# Side-chain changes in a minibinder against the translational regulator CsrA

The translational regulator CsrA presents a mixed chemical problem: its strands offer backbone groups that need hydrogen-bond partners, while aliphatic side chains that favor burial lie beside charged ones that favor water. A binder, here a 94-residue minibinder, has to accommodate all three. Structures and gains or losses in binding are computed, not measured.

Target sequence: MLILTRRVGETLHIGDNITITVLGSQGDQVRLGITAPDDVAIHRSEIYQQIGNVRPVPPAELVEAWNREHPAPALIEYRPYRGAEPQRTRTLGRASVSLGGAAVIWIEGQSAPVALRACTAIS

Starting binder: GKLRLRPYLAILTLTRNKDGSITGTLRLGKAKDPKVKDFDNDDDYDFNDIIPFILEPDEEPETFVIKLGKTVALIIIDKIDGDVTLEVVEYESQ

A model of the two together, with the target as the first chain:
């Protein structure tokens, strides 16, 4: 395992055919350019769980519990972060595990799925 | 094909909240045309792969994996001292 920290404009080479370039950090965005010969995907890493000595509940178990207890449409309070004012809304479908391994759900009023942990059912 | 290179654009969008937490998304865009040569125009990319996340002030940093076929690269988003640090970690696939 190799750990590297890179600055804007620097390129990390992985093997002969893979590059990751730090393109910039401006405003609320950080951008990475990637060139690779195979399909690229993103996931949440289980490495964090192993390093932390704590075994969190797998996202699939959280999703199954939510869907069992709160079938869509469910009334919820959405907090985008701890301490945010709750936004009352409803779920638009079942919770799922994203390609990256996060527990996510579609709610009314958002243009992207949100973290399931940001939702509290009103029941 | 082993040598058909494809550009991808990963965009990490972060919002720092008043309580010090960060709300964010990590999005991965696949180039619509493998002939795309730069990363300057988001419209050249299809952003179908999205991970939303929340970084709380007292929690461990979020860690993401970029899977590159049989090779895995690890991206760590760390919030030490109130700044976000990107770390790229390489290791062999298992």
């Amino acid at each position: 395992m190799l750990i590297l920290t890179r600055r804007v404009g620097e390129t990390l080479h992985i093997g002969d055919n893979i590059t990751i370039t730090v393109l910039g950090s401006q405003g609320d965005q950080v951008r990475l350019g990637i060139t690779a010969p195979d399909d690229v995907a993103i996931h949440r890493s289980e490495i964090y769980q192993q390093i932390g000595n704590v075994r969190p509940v797998p996202p699939a178990e959280l999703v199954e519990a939510w869907n069992r207890e709160h079938p869509a449409p469910a009334l919820i309070e959405y907090r985008p972060y701890r301490g945010a004012e709750p936004q009352r809304t409803r779920t638009l479908g079942r919770a799922s595990v994203s390609l990256g391994g996060a527990a996510v759900i579609w709610i009314e009023g958002q243009s992207a799925p949100v973290a399931l942990r940001a939702c509290t059912a009103i029941s | 094909g082993k040598l058909r290179l494809r550009p991808y654009l990963a965009i990490l969008t972060l919002t720092r909240n008043k309580d010090g937490s960060i709300t964010g998304t990590l999005r991965l865009g696949k180039a619509k045309d493998p002939k795309v040569k730069d990363f300057d125009n988001d419209d050249d990319y299809d952003f179908n792969d999205i991970i939303p996340f929340i970084l709380e002030p007292d929690e461990e940093p979020e860690t993401f994996v970029i899977k590159l076929g049989k090779t895995v690269a690890l991206i760590i988003i760390d919030k030490i001292d109130g700044d976000v640090t990107l770390e790229v970690v390489e290791y062999e696939s298992q």

All mutations are in the binder. Each design is built on and compared with the current lead, initially the starting binder.

## Design 1

After D49P, P61Y, K67L and Y91M, predicted binding moves neither up nor down, and the current lead stays. In a shifted pose, binder Leu67 keeps the backbone hydrogen bond to target Ala41 and adds packing on His43 and Tyr48. Binder positions 49 and 91 lose their packing on target Leu99 and Ile47, and Tyr61 finds no steady partner. Gains and losses may cancel.

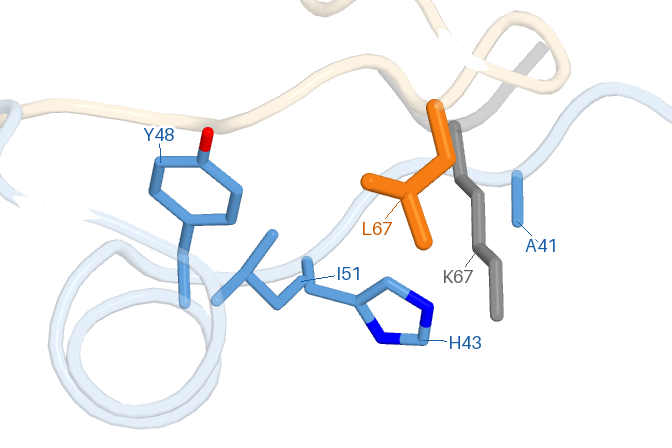
K67L near target Ala41, His43, Tyr48 and Ile51, with the old side chain gray, the new one orange and target residues blue. Each close-up shows one of several predicted models, with close polar atoms joined by dashes; the text goes by what most predictions agree on, which may be fewer bonds.

## Design 2

The binder is changed by T63I and D83E, and the model predicts enhanced binding. Binder Ile63 keeps its backbone bond to target Ser45 but no longer packs against it. In the binder's last strand, Asp83 had no steady partner, whereas the longer Glu83 forms a salt bridge with target Arg82. That reach may help, though neither mutation is isolated. This becomes the current lead.

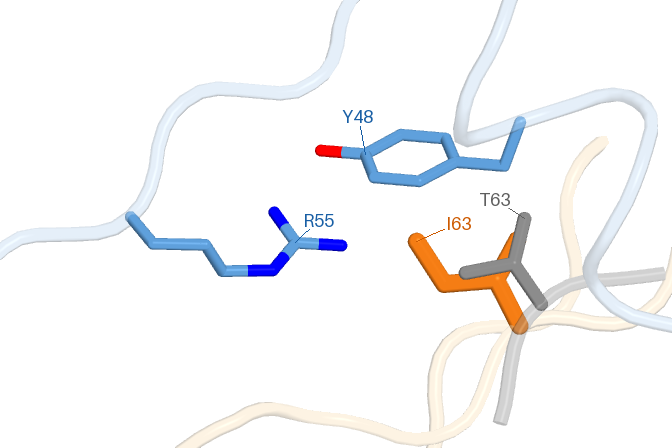
T63I with target Tyr48 and Arg55.

## Design 3

F53D likely gives a far poorer binder, by prediction, and is dropped. The complex cannot be modelled with confidence. Binder Phe53 only grazes target Arg44, so contacts do not explain this; its ring may support the binder's own fold.

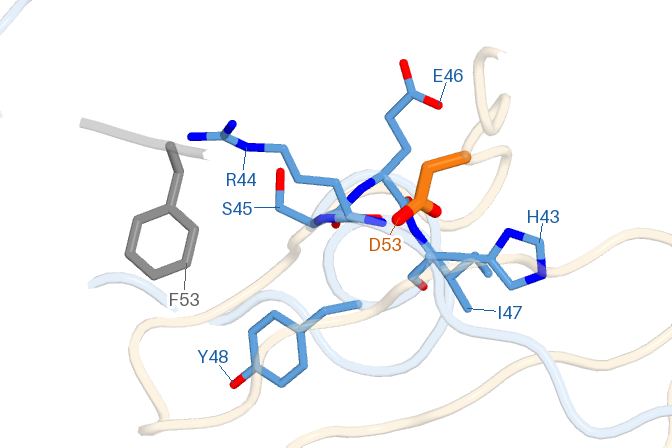
F53D laid onto the earlier pose, beside target His43 through Tyr48.

## Design 4

The Y8V variant greatly underperforms the current lead in predicted binding, has no reliable pose and is discarded. Binder Tyr8, in the first strand, pairs its backbone with target Ile34 and packs on Val40. Valine could still pair, so the loss of the ring's reach is the likelier cause.

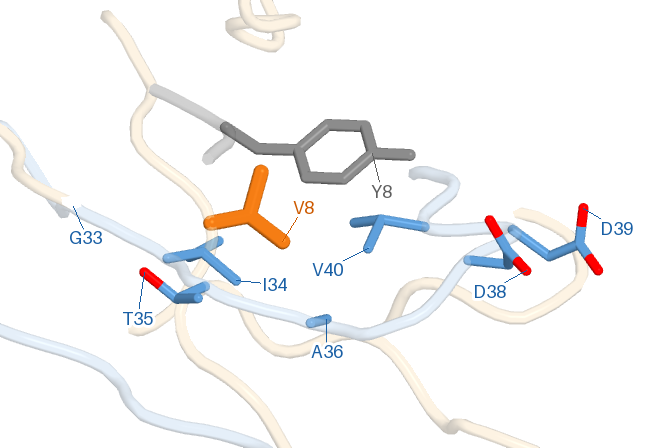
Y8V laid onto the earlier pose, near target Ile34, Asp39 and Val40.

## Design 5

Judged against the current lead, the L5H variant's modelled hold is looser, so it is set aside. Like leucine, histidine in this binder loop packs on target Asn17, Thr35 and Pro37, and it adds a hydrogen bond to the Asn17 backbone. That bond may not repay the cost of desolvating a polar ring.

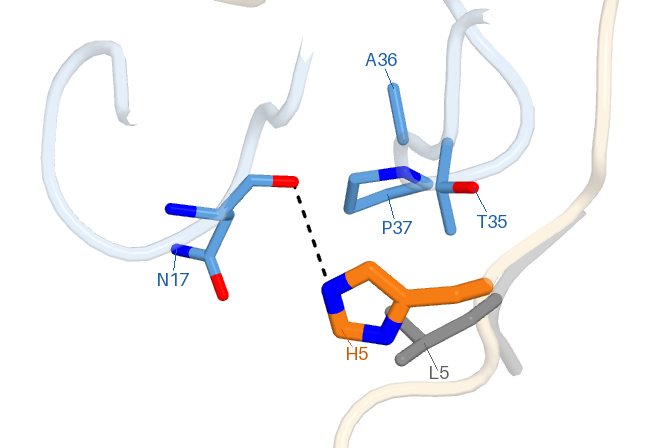
L5H among target Asn17, Thr35, Ala36 and Pro37.

## Design 6

Together, Y8I, R16Y, E87Q and Y91M make the predicted interaction much weaker, leaving no dependable pose, and none is kept. Binder Arg16 had bonded to the backbone of target Pro80, and Glu87 had packed on target Ile3. Replacing binder Tyr8 could suffice, as in design 4.

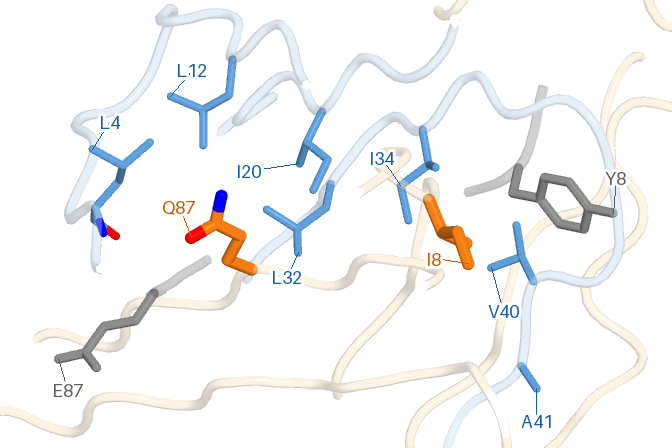
Y8I and E87Q laid onto the earlier pose, with target Leu4, Ile34 and Val40.

## Design 7

Per the model, binding after G69S moves upward, making this the current lead. Binder Gly69 had no steady contact, and Ser69 only brushes target Ile18, but the pose shifts. Binder Thr13 and Pro52 gain hydrogen bonds to target Gln29 and Arg44, and binder Val72 meets Ile18, while some other packing is lost. The benefit seems indirect, perhaps from restricting a flexible backbone.

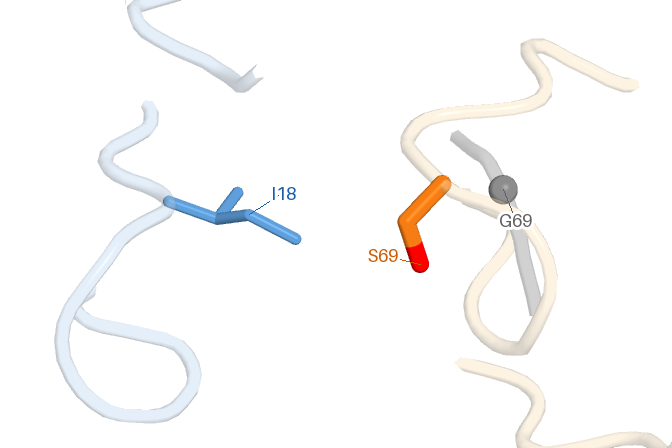
G69S beside target Ile18.

## Design 8

With V88I and V89F, the computed result is impaired binding, and neither is retained. Binder Ile88 keeps its contacts with target Leu2 and Ile14 and adds Leu12. Binder Phe89 packs on target Met1 and Pro56, where valine only skimmed Tyr48. The added contacts leave the decline unexplained.

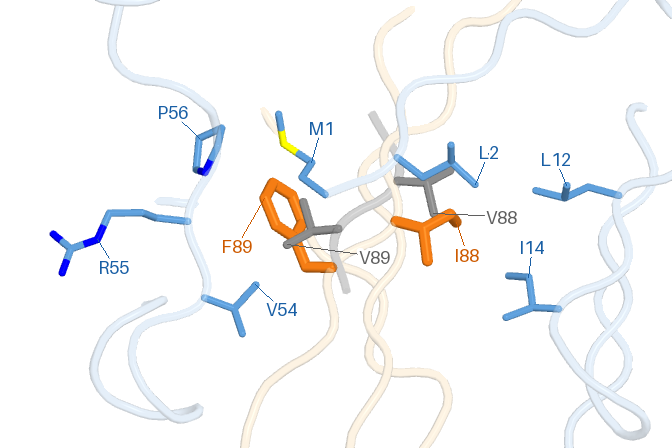
V88I and V89F with target Met1, Leu2, Leu12, Ile14 and Pro56.

## Design 9

K2P, L14T, K67E and A73D likely give a better binder in the model, and all are carried forward. Binder Glu67 retains its backbone bond to target Ala41 and adds a hydrogen bond to His43. Binder Asp73, replacing an alanine with no steady partner, hydrogen-bonds to target Tyr48 and forms a salt bridge with Arg55. Binder Thr14 preserves the pairing with target Asp28, and position 2 still has no stable contact. The carboxylates plausibly suit these donors, but individual credit cannot be assigned.

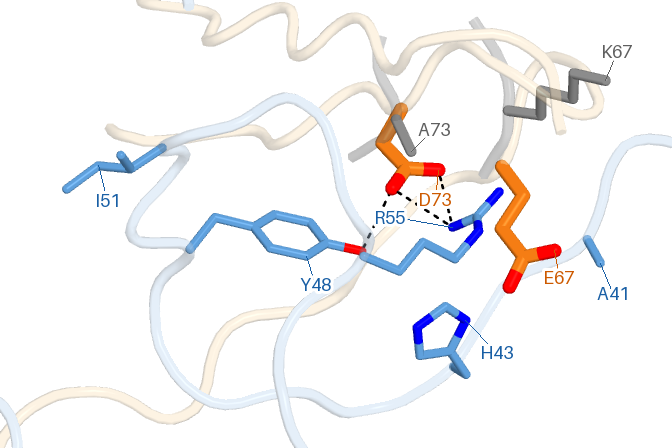
K67E and A73D with target Ala41, His43, Tyr48 and Arg55.

## Design 10

The variant with I66L and D81N underperforms the current lead in computed binding and is not kept. Binder Leu66 packs on target Ile42 as isoleucine did, but Asn81 loses the aspartate's hydrogen bond to the backbone of target Gly27. Packing on target Leu32, Ile34 and Ala41 also thins. Either mutation could be responsible.

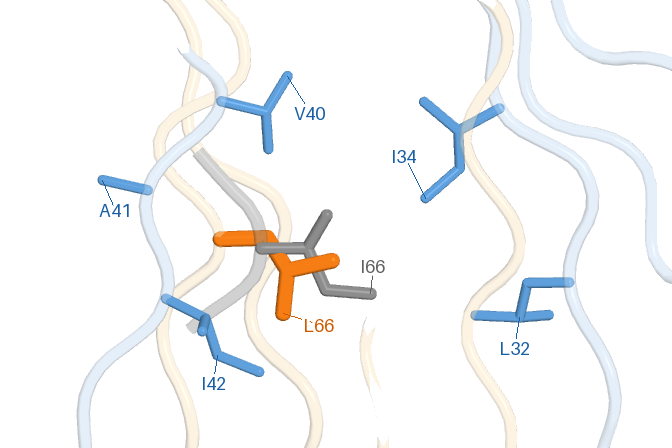
I66L near target Leu32, Ile34, Ala41 and Ile42.

## Design 11

With R6W, A10V, E62D and L86F, the predicted hold is neither firmer nor looser, so the current lead stands. Backbone pairing survives, and binder Trp6, Val10 and Phe86 add packing, the last on target Arg6, Val22 and Leu32. Binder Asp62 gains a salt bridge to target Arg44. Binder Tyr8 and Lys30 lose contact with target Asp39, possibly offsetting these gains.

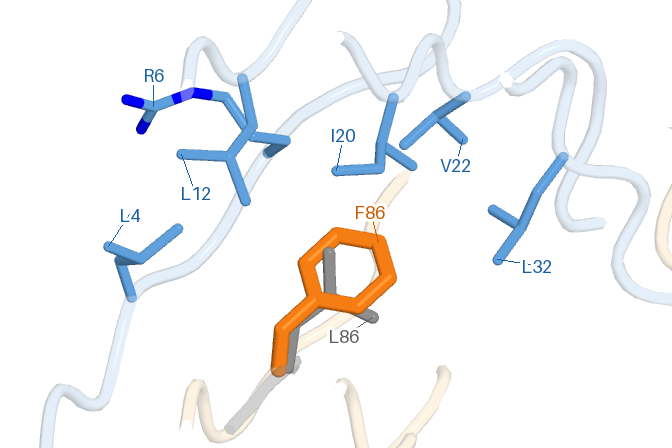
L86F among target Leu4, Arg6, Val22 and Leu32.

## Design 12

L68N makes the modelled interaction far weaker and is rejected. Binder Leu68, in the fourth strand, packs on target Ile18, Ile20 and Ile34. Asparagine makes only glancing contact with target Ile18 and Val40, and the pose shifts. An amide probably fits poorly in this aliphatic cluster, which offers it no side-chain hydrogen bonds.

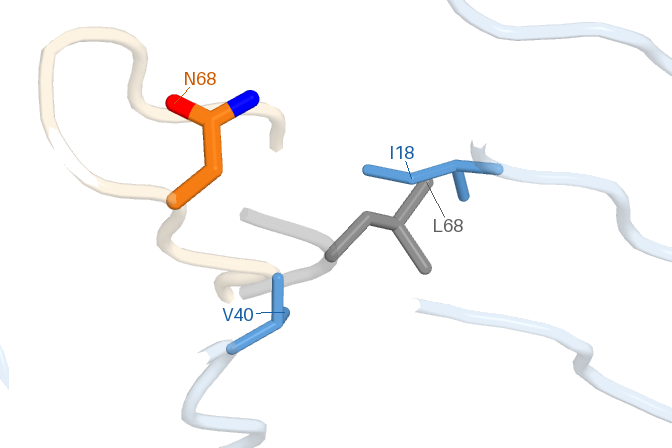
L68N near target Ile18 and Val40.

## Design 13

After L5H, T13P, L26E and E87K, predicted binding falls steeply, with no trustworthy pose, and the current lead stays. L5H is already unfavorable alone. Binder Pro13 cannot reproduce threonine's hydrogen bond to target Gln29, Glu26 puts charge where leucine met target Ile42, and Lys87 reverses a charge beside target Met1 and Ile3. Any could contribute.

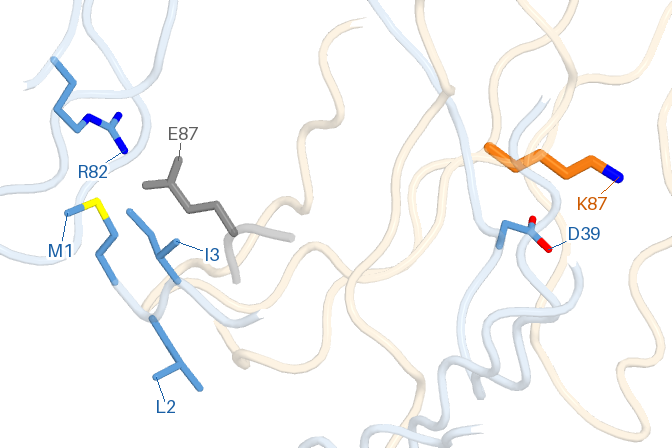
E87K laid onto the earlier pose, near target Met1, Leu2 and Ile3.

## Design 14

R6Q has no net effect on computed binding and is not adopted. Binder Gln6 keeps arginine's backbone bond to target Ala36, although binder Leu3 loses contact with target Pro37. As with tryptophan in design 11, the position appears to work through its backbone.

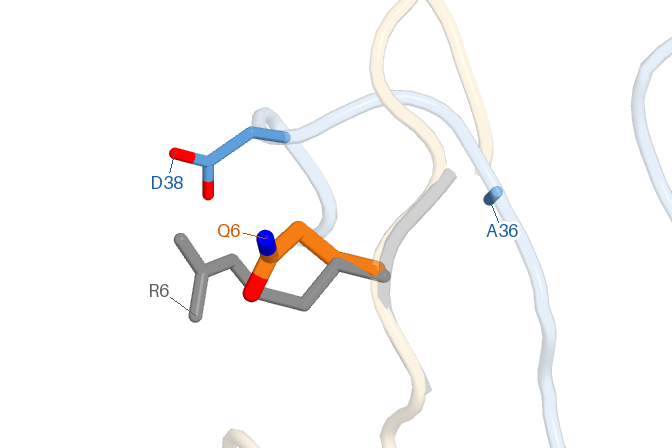
R6Q beside target Ala36 and Asp38.

## Design 15

L9I with L86A likely yields a poorer binder, according to the model, and both are dropped. Binder Ile9 packs on target Leu23, which leucine only grazed. Binder Ala86 pairs with target Ile3 instead of Leu4, and binder Ile76 loses its packing on target Leu32. Alanine may underfill a space that tolerates phenylalanine, though it is not tested alone.

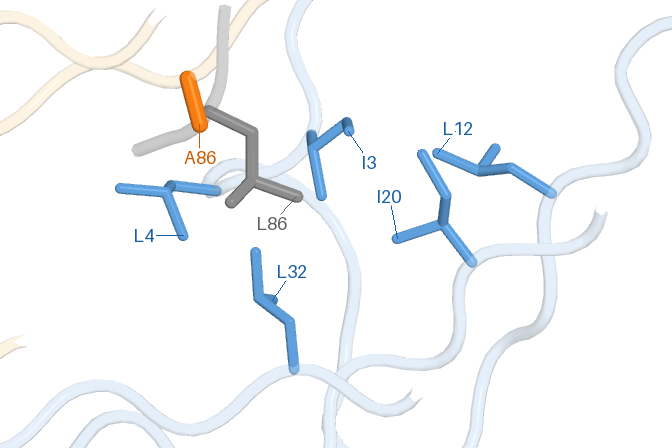
L86A with target Ile3, Leu4, Leu12, Ile20 and Leu32.

## Design 16

The variant with T14N, I51K, P61W and E87W falls far below the current lead in predicted binding and is discarded. Its placement is uncertain. Binder Ile51 had packed on target Ile42, His43 and Arg44, where lysine may meet repulsion. Binder Thr14, Pro61 and Glu87 had contacted target Asp28, Ile47 and Ile3, respectively, so other causes remain possible.

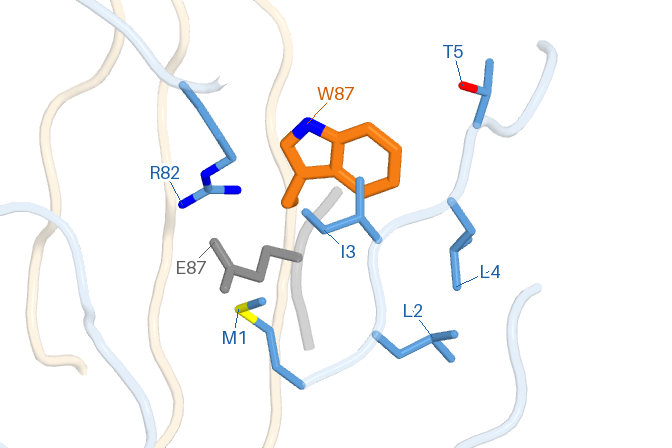
E87W laid onto the earlier pose, beside target Met1 through Thr5.

## Design 17

With L3F, I75V, G82P and V88I, the predicted hold is much looser, no convincing pose emerges, and none is kept. Binder Gly82 forms backbone bonds with target Val8 and Ser25, which proline, rigid and lacking an amide hydrogen, could disrupt. The other mutations remain suspects: binder Leu3 had packed on target Asn17 and Pro37, and V88I recurs from design 8.

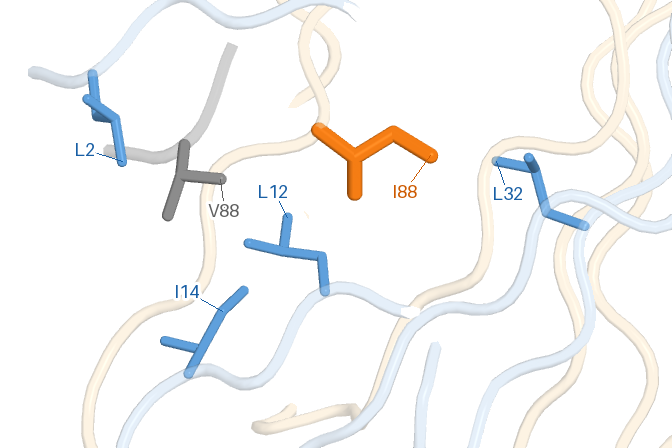
V88I laid onto the earlier pose, with target Leu2, Leu12, Ile14 and Leu32.

## The resulting binder

Design 9 is the best overall, with a confidently modelled interface and far better predicted binding than the start. It carries K2P, L14T, T63I, K67E, G69S, A73D and D83E.

Final sequence: GPLRLRPYLAILTTTRNKDGSITGTLRLGKAKDPKVKDFDNDDDYDFNDIIPFILEPDEEPEIFVIELSKTVDLIIIDKIDGEVTLEVVEYESQ

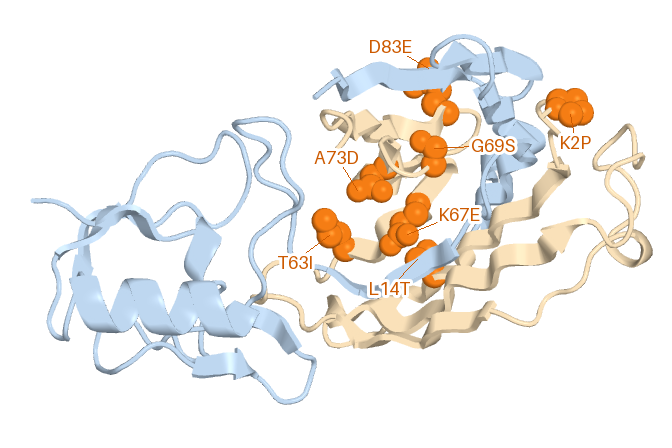
The final complex, with the target pale blue, the binder pale orange and side chains that differ from the start as orange spheres.

The predictions favor extensive backbone pairing: the binder's first strand along target Asp28 to Ala36, its fourth along Ala41 to Ser45, and its last along Leu2 to Arg6. Beside these strands they favor Tyr8 against target Val40, a nonpolar Leu5 against target Pro37, and Leu68 in the target's isoleucine cluster. Phe53 also appears necessary, while binder position 6 is permissive.

Evidence from combined mutations, which is less certain, favors acids at binder positions 67 and 73, facing target His43, Tyr48 and Arg55, along with a large hydrophobe at 86 and nonpolar residues at 26 and 51. Ser69 seems to help indirectly. Binder Glu83 ends up against target Thr5 and Arg7, so its earlier salt bridge is not a fixed requirement.

The predictions disfavor shrinking binder Tyr8, placing polar groups on nonpolar patches and, tentatively, putting proline where the backbone must pair. Added bulk alone brings no dependable gain.